Mutating a nanobody against glutaredoxin-1

The target was glutaredoxin-1 from Protostomia: MARFEINERVKDFVDKKIASRKVVIFSKTTCPFCINAKKIFEEYQIDSNEIESIEIENDPDCSEIQSYLKSITGASTVPRVFINGQCIGGCNDTVRLHQQEHYRNFSLHQNQPNLSTKRKKTYNRRD

The binder began as this nanobody, numbered sequentially along its chain: QVQLQESGGGLVQAGGSLRLSCAASGSTISSLVAGWYRQAPGKEREFVAAIYINGVTRYADSVKGRFTISRDNAKNTVYLQMNSLKPEDTAVYYCAVRSVLNINNPYWGQGTQVTVSS

Predicted complex (target, then binder):
């Protein structure tokens, strides 16, 4: 009975957080993998209101949160990274995607008709 | 470099249908998040639809149930099927793609005009 109520509370909490920002990272504050994943996102022009790190190490439901994350993503480890509600994985996955972006930037001209830096906000920033 | 070419726009009567195509070159769209946006005269460009790498789709409320985004990885092409068109759907439609992490920096196509007459 109490376990059902905890599981429903955890599901509601996690699902709402995943939907609340463009980037959501379930994290533990001192975890080196979590710190590295967060540093990677600093390179992508993401406003502070578009990203949230959910620190779970002191949450009384920490183990239930990780269990629920395992049920929806296949892994209980932190970081668990969501972009637009879709799990991209953990730190290793974030690093791999970042390395792929580095190769694209080296090979591609990223500066589509940008007349000046003042014009970079002329389009809707939604995915 | 990625280049996007939209096609399939035109003039159509209200209630009609159009299928937009976005052919990509210079990168494989199966590794990119793809979407459609539109801009009516005097208005800001607005989100219409997206398809993620895992195949999940998302739609603006104004088009949900009427528009369908899809992708053909073999043809490196993204589609927008537009049914039950309304005059309010009149706009230039843009295809856009982005990498997974670079959420605020898409590559844009040149756009295709859709005009829905009443």
């Amino acid at each position: 009975m109490a376990r059902f109520e905890i599981n429903e509370r955890v599901k509601d909490f996690v699902d709402k957080k995943i939907a609340s920002r463009k980037v959501v990272i379930f994290s533990k504050t001192t975890c080196p993998f979590c710190i590295n994943a967060k540093k990677i996102f600093e390179e992508y022009q993401i406003d502070s209101n578009e990203i949230e790190s959910i620190e779970i190490e002191n949450d009384p439901d920490c183990s239930e949160i990780q269990s629920y994350l395992k049920s929806i993503t296949g892994a209980s480890t932190v970081p668990r990274v969501f972009i637009n509600g879709q799990c991209i994985g953990g730190c290793n996955d974030t690093v791999r995607l970042h390395q792929q972006e580095h190769y694209r930037n080296f090979s591609l001209h990223q500066n589509q008709p940008n007349l000046s830096t003042k014009r970079k906000k002329t389009y809707n920033r939604r995915d | 470099q990625v280049q996007l070419q939209e096609s399939g726009g035109g003039l159509v009567q209200a209630g009609g249908s159009l299928r937009l195509s976005c052919a990509a070159s210079g990168s494989t769209i199966s590794s990119l998040v793809a979407g459609w946006y539109r801009q009516a005269p005097g208005k800001e460009r607005e989100f219409v639809a997206a398809i993620y790498i895992n195949g999940v789709t998302r739609y603006a409320d104004s088009v949900k149930g009427r528009f369908t985004i899809s992708r053909d990885n073999a043809k490196n092409t993204v589609y927008l099927q537009m049914n039950s068109l309304k005059p309010e759907d009149t706009a230039v439609y843009y295809c856009a793609v982005r990498s997974v992490l670079n959420i605020n920096n898409p590559y844009w196509g040149q756009g295709t005009q859709v005009t829905v007459s009443s």

All structures and binding outcomes here were computed, not measured.

1. We begin with the starting nanobody as the template, the best design so far. With Y52F/V100F/N104G, computed binding went down sharply. Binder Y52 in CDR2 had rested against target N84 and Q86. In CDR3, V100 had met target L97, and N104 had hydrogen-bonded to target K22, E50 and the Q45 backbone. Glycine has no side chain to offer such bonds, but the variant could not be placed reliably, and no one mutation could be blamed.

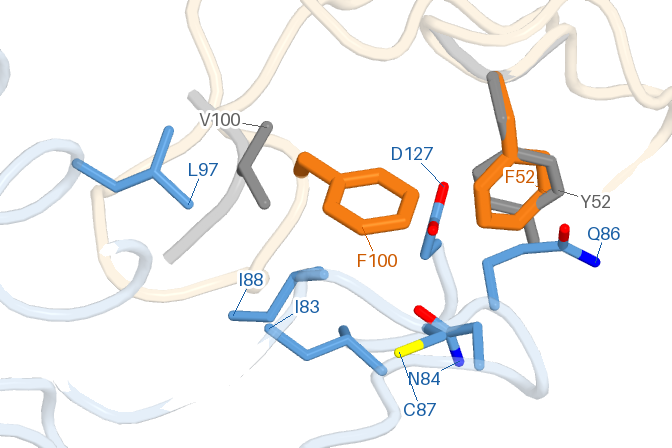
V100F and Y52F laid onto the template's pose near target N84, Q86 and L97, with old side chains gray, new ones orange and target residues blue. Only one of the repeated predictions is pictured each time, with dashes for its possible hydrogen bonds; the text follows the consensus of the predictions, so the two can differ.

2. R98T, alone in CDR3, was predicted to destabilize the complex severely. The arginine had hydrogen-bonded to target N84. Threonine is much shorter and branches near the backbone, so it may have lost that reach or bent the loop, though no dependable structure emerged to show either.

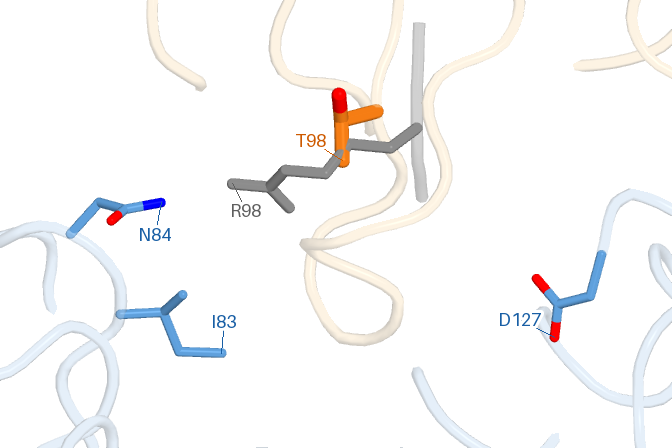
R98T beside target I83 and N84.

3. V100L/I103F/Y107V underperformed badly in silico and found no clear binding position. In the template's CDR3, V100 had contacted target L97, I103 had lain against target K22 and I46, and Y107 had grazed target L108. The larger side chains at 100 and 103 were still hydrophobic, so shape may have been the difficulty.

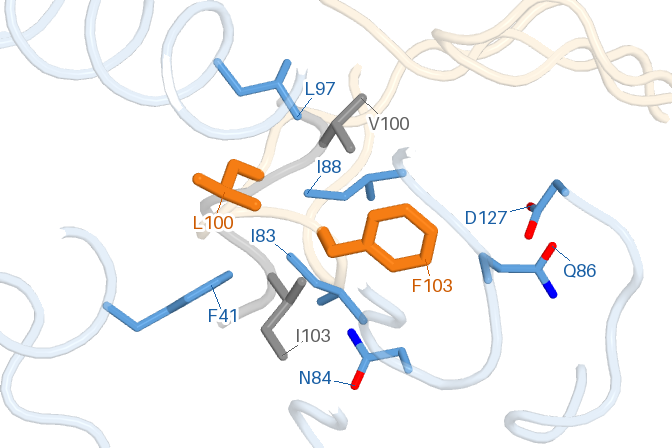
V100L and I103F with target F41, I83, I88 and L97.

4. With Y52R, computed binding fell steeply. The tyrosine had leaned on target N84 and Q86, both neutral amides. A long, positively charged side chain may have suited that patch poorly, but the modelled complex was too uncertain to tell.

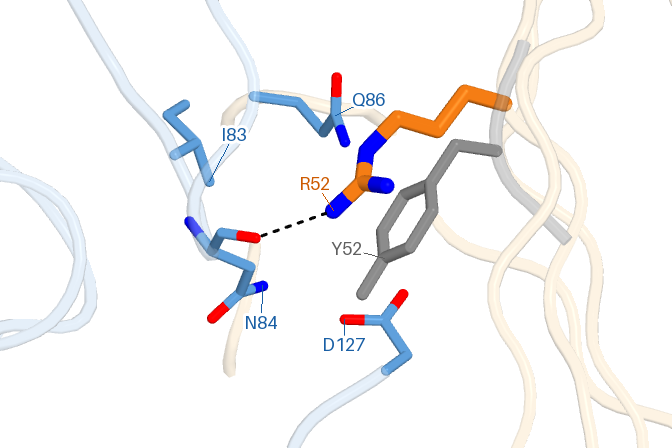
Y52R near target N84 and Q86.

5. Next came V33S/R98T/N104L, which was predicted to destabilize the complex greatly. Binder V33 in CDR1 had made no lasting target contact, whereas R98 and N104 had both supplied hydrogen bonds. No trustworthy arrangement emerged, and since R98T had done as much alone, the variant said little about the other two mutations.

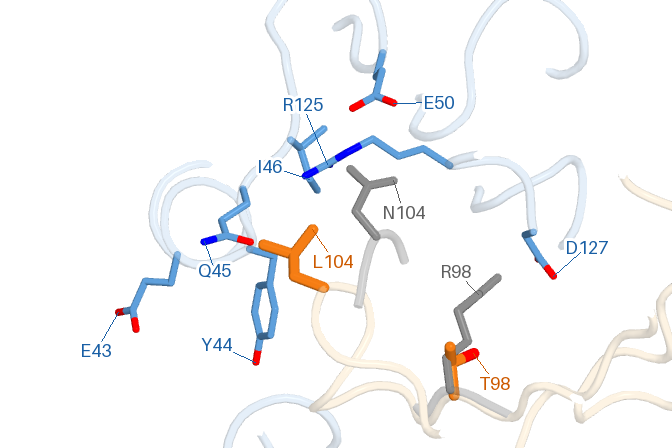
N104L and R98T laid onto the template's pose, with target Y44, Q45, I46 and E50.

6. L32A/A50V/N102A sent computed binding far down, leaving the nanobody's placement unresolved. Binder L32 had only brushed target R104, and binder A50 had no steady partner. Binder N102, however, had sat against target Y44 and hydrogen-bonded to target E101. Losing its amide was a plausible cause, though it was never tested alone.

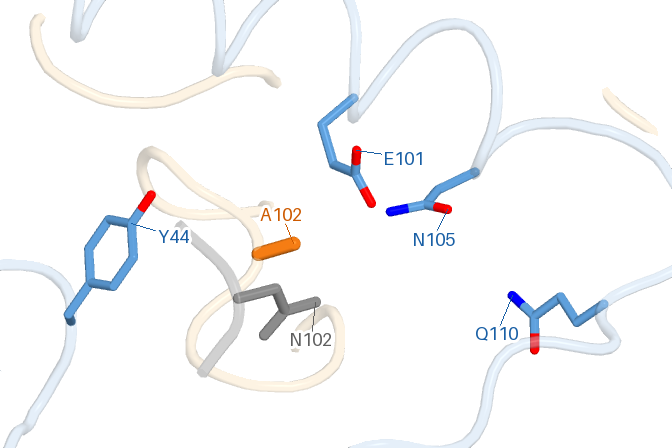
N102A beside target Y44 and E101.

7. Y52Q/R98H/Y107G outperformed the template in silico and took its place, so all three mutations were carried forward. Binder Q52 stayed against target Q86 but left N84, while H98 and G107 made no steady target contact. The nanobody shifted, bringing its R58 against target N84 and taking its I103 off target I46. These exchanges did not clearly explain the gain, but they suggested that the old hydrogen bond from position 98 was dispensable in this setting.

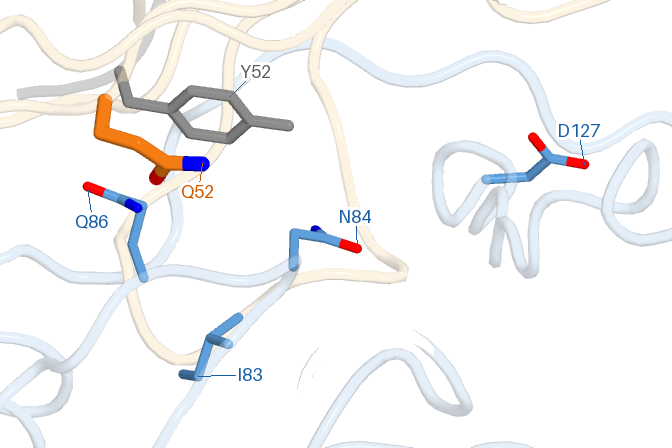
Y52Q near target I83, N84 and Q86.

8. Computed binding dropped heavily with R58S/L101N/P106K. Binder R58 had contacted target N84 and hydrogen-bonded to its backbone, and binder P106 had no steady contact. Binder L101 had nestled among target F41, Y44, L97 and H98. A polar asparagine would probably suit that largely hydrophobic pocket poorly, although three mutations and no reliable structure left the cause open.

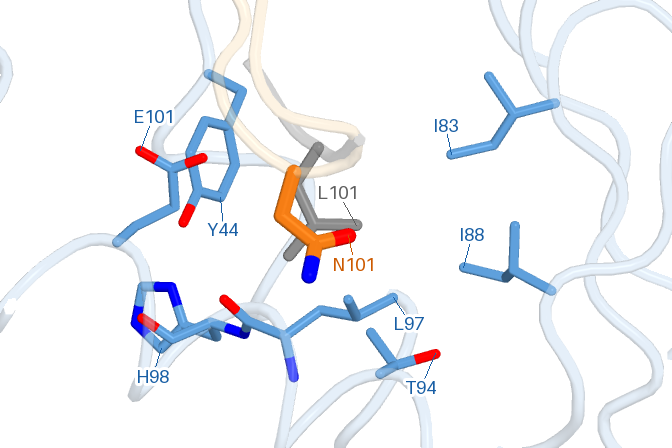
L101N laid onto the template's pose among target Y44, L97 and H98.

9. S99G was predicted to stabilize the complex, and this variant became the template. The serine had hydrogen-bonded to target E101, whereas glycine only skimmed target E101 and R104. As the nanobody shifted, however, CDR1 engaged target R104 through a hydrogen bond from S31 and packing from L32, and binder N102 regained its bond to target E101. Glycine's small size and flexibility may have let the loops settle, trading a local bond for contacts elsewhere.

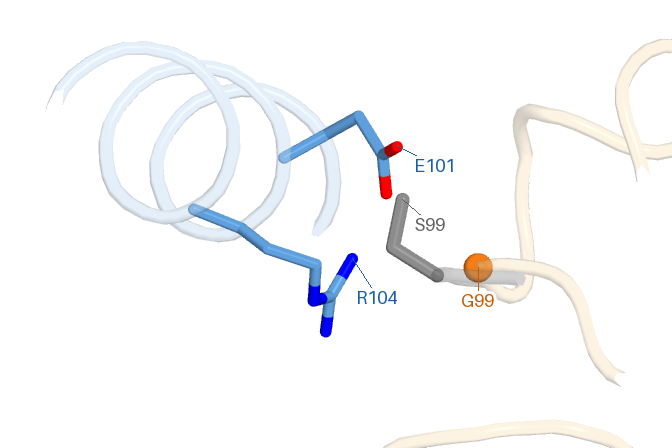
S99G beside target E101 and R104.

10. V100W underperformed by a wide margin in silico. Valine had fitted against L97 on a target helix, and with tryptophan no convincing complex formed. The bulky indole was probably too large to preserve that fit.

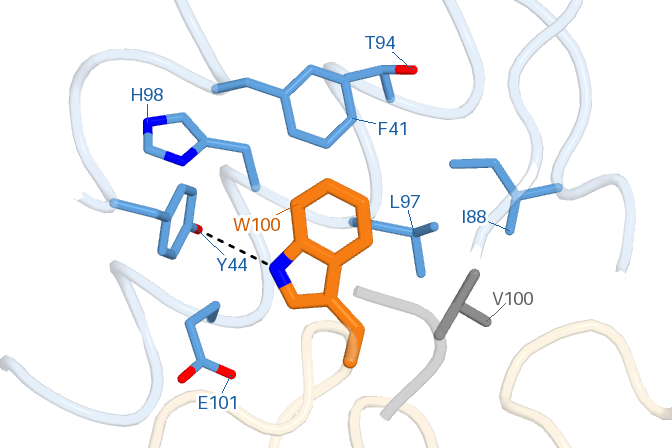
V100W among target F41, Y44, T94, L97 and H98.

11. For S27V/N102K/I103W, computed binding went down a long way. Binder W103 lay against target I46 and E50 instead of K22, and V27 lost a faint contact with target R104. Binder K102 hardly reached target E101 despite their opposite charges, giving up the asparagine's hydrogen bond and its contact with target Y44. In the shifted complex, binder L101 gained contact with target E101, but Q52 left target Q86, and S31 and N104 lost their bonds to target R104 and K22, respectively. The new packing apparently could not repay those losses.

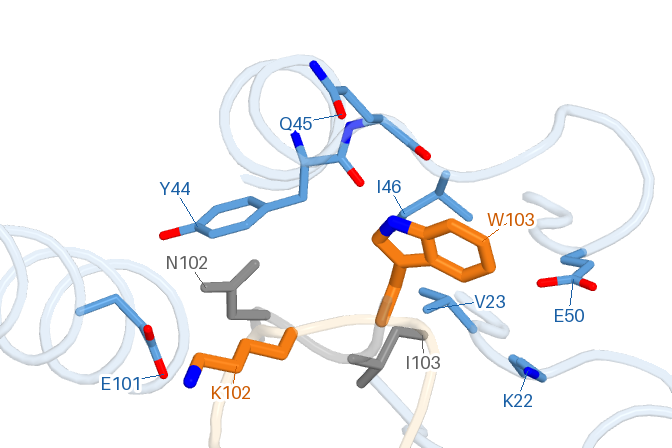
I103W and N102K with target K22, Y44, I46, E50 and E101.

12. N104L, now on its own, was predicted to destabilize the complex strongly, and no clear binding geometry remained. Leucine is close to asparagine in size, but its side chain cannot hydrogen-bond to target K22, E50 or the Q45 backbone. This pointed to a need for polar chemistry at that charged patch.

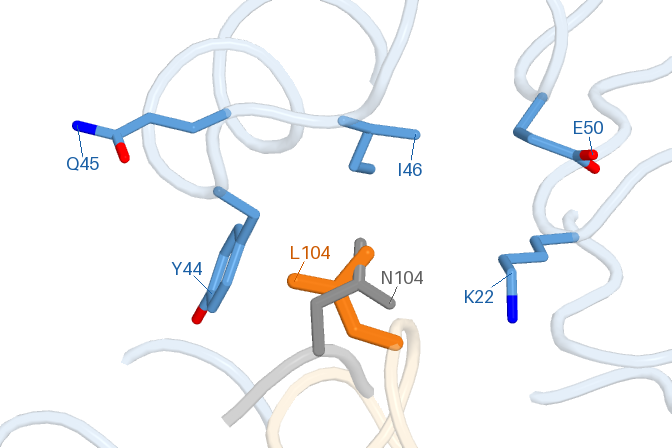
N104L near target K22, Q45 and E50.

13. With L101V, computed binding went down. Leucine had reached target F41, Y44, L97 and H98, whereas valine met target E101 in a different binding orientation. Being hydrophobic was apparently not enough, perhaps because valine was too short to fill the pocket.

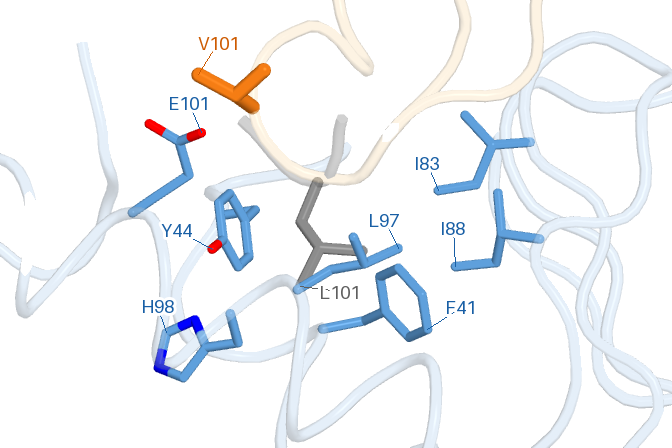
L101V with target F41, Y44, L97, H98 and E101.

14. G99W/V100F/L101R underperformed the template in silico. The nanobody sat differently, with its F100 occupying the pocket that L101 had held and also reaching target I40 and T94. Binder R101 formed a salt bridge with target E101 and a hydrogen bond to target N105, but lay near the like charge of target R104. Binder W99 made only glancing contacts. Repulsion or loop strain may have outweighed the attractive new interactions.

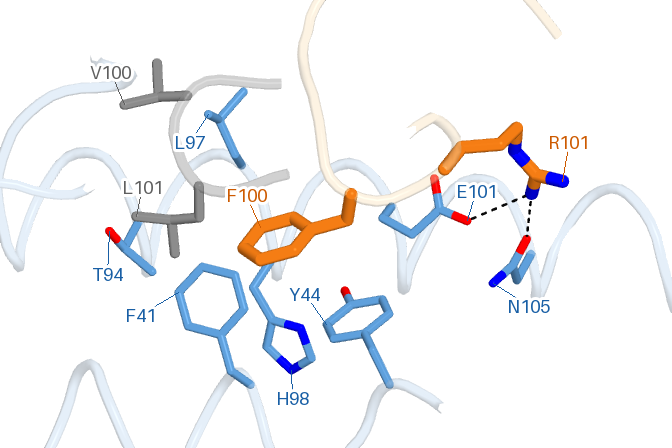
L101R and V100F, with the template laid onto the variant's pose, near target F41, Y44, L97, E101 and N105.

15. R58Q left computed binding about unchanged, and the template kept its arginine. That CDR2 residue had rested against target N84, and after a shift the glutamine hydrogen-bonded to the same residue's backbone. One interaction seemed to replace the other, suggesting that positive charge was unnecessary here.

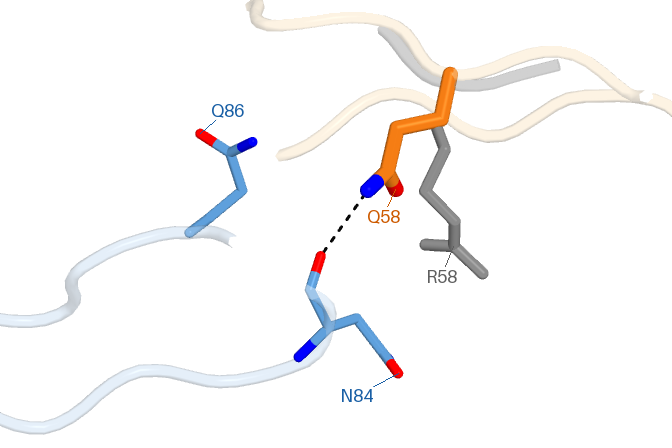
R58Q beside target N84 and Q86.

16. L101F was predicted to destabilize the complex substantially. Leucine's pocket included target F41 and Y44, which might seem good company for another ring, yet the variant had no dependable placement. Phenylalanine may have been too wide or rigid to enter from this point on the loop.

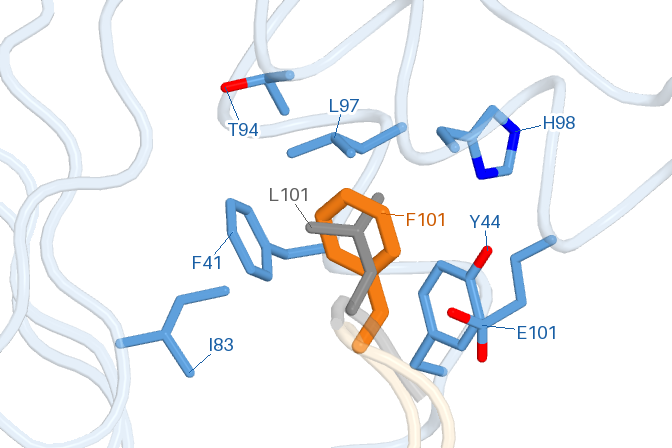
L101F among target F41, Y44, L97 and H98.

17. N54H/R58L/V100Y greatly underperformed in silico, with no settled structure to inspect. Binder N54 had only grazed target Q86, R58 had met target N84, and V100 had met target L97. Crowding by tyrosine would agree with the V100W result, but the two CDR2 mutations could also have contributed.

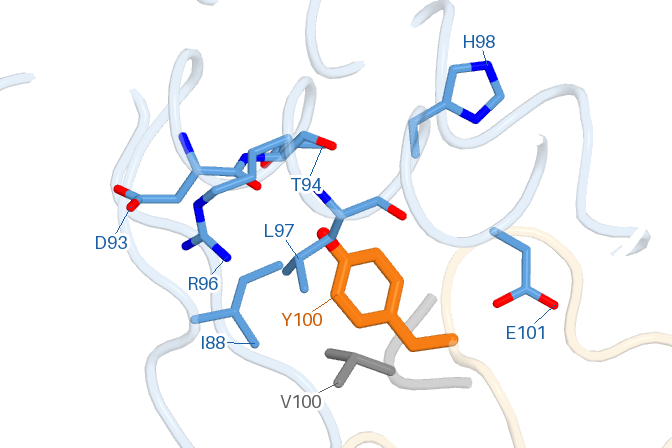
V100Y laid onto the template's pose near target T94, L97 and H98.

18. With N105G in the binder's CDR3, computed binding plunged, and the nanobody could not be positioned with any certainty. The asparagine had made no steady target contact, so the interface contacts offered no explanation. It may have helped hold the loop in shape.

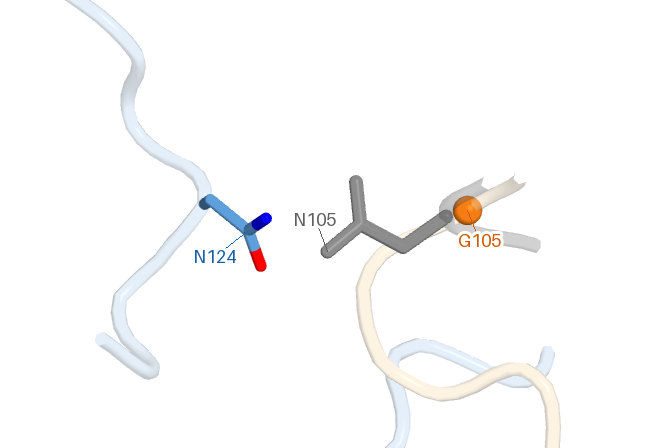
N105G laid onto the template's pose, with target N124.

The best design overall was variant 9, carrying Y52Q/R98H/S99G/Y107G. It far outperformed the starting nanobody in silico, and its interface was predicted with confidence.

Its sequence was: QVQLQESGGGLVQAGGSLRLSCAASGSTISSLVAGWYRQAPGKEREFVAAIQINGVTRYADSVKGRFTISRDNAKNTVYLQMNSLKPEDTAVYYCAVHGVLNINNPGWGQGTQVTVSS

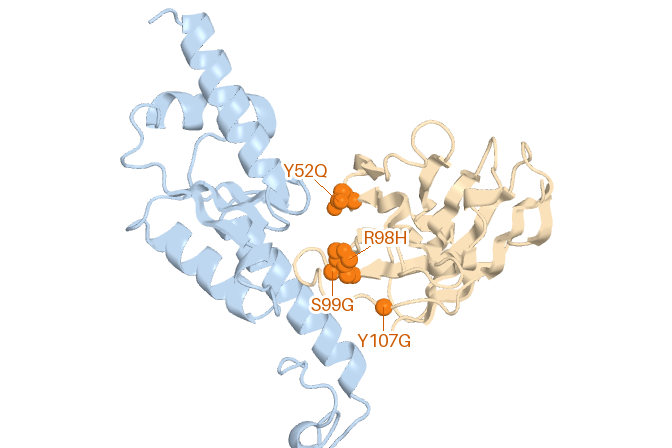
The whole final complex, with the target pale blue, the binder pale orange and the side chains that differ from the start as orange spheres.

So what did this target want from a binder? The predictions favored a CDR3 with a closely fitted hydrophobic center: leucine at 101 in the pocket of target F41, Y44, L97 and H98, and a compact valine at 100 against target L97. Beside these, they favored an asparagine at 104, hydrogen-bonding to target K22, E50 and the Q45 backbone. The best design also kept N102 against target Y44 and E101, and I103 against target K22, although neither was mutated alone.

Around that center, the predictions favored glycine at binder position 99, which came with S31 and L32 engaging target R104. In CDR2, Q52 and V56 covered target Q86, and either arginine or glutamine at 58 served target N84, while framework Q1 met target L108. Y52Q/R98H/Y107G was supported only as a set. The predictions argued against tryptophan at binder position 100, a smaller or larger hydrophobic residue at 101, leucine at 104, arginine at 52 and threonine at 98. They also disfavored glycine at 105, where a residue with no steady target contact still mattered to computed binding.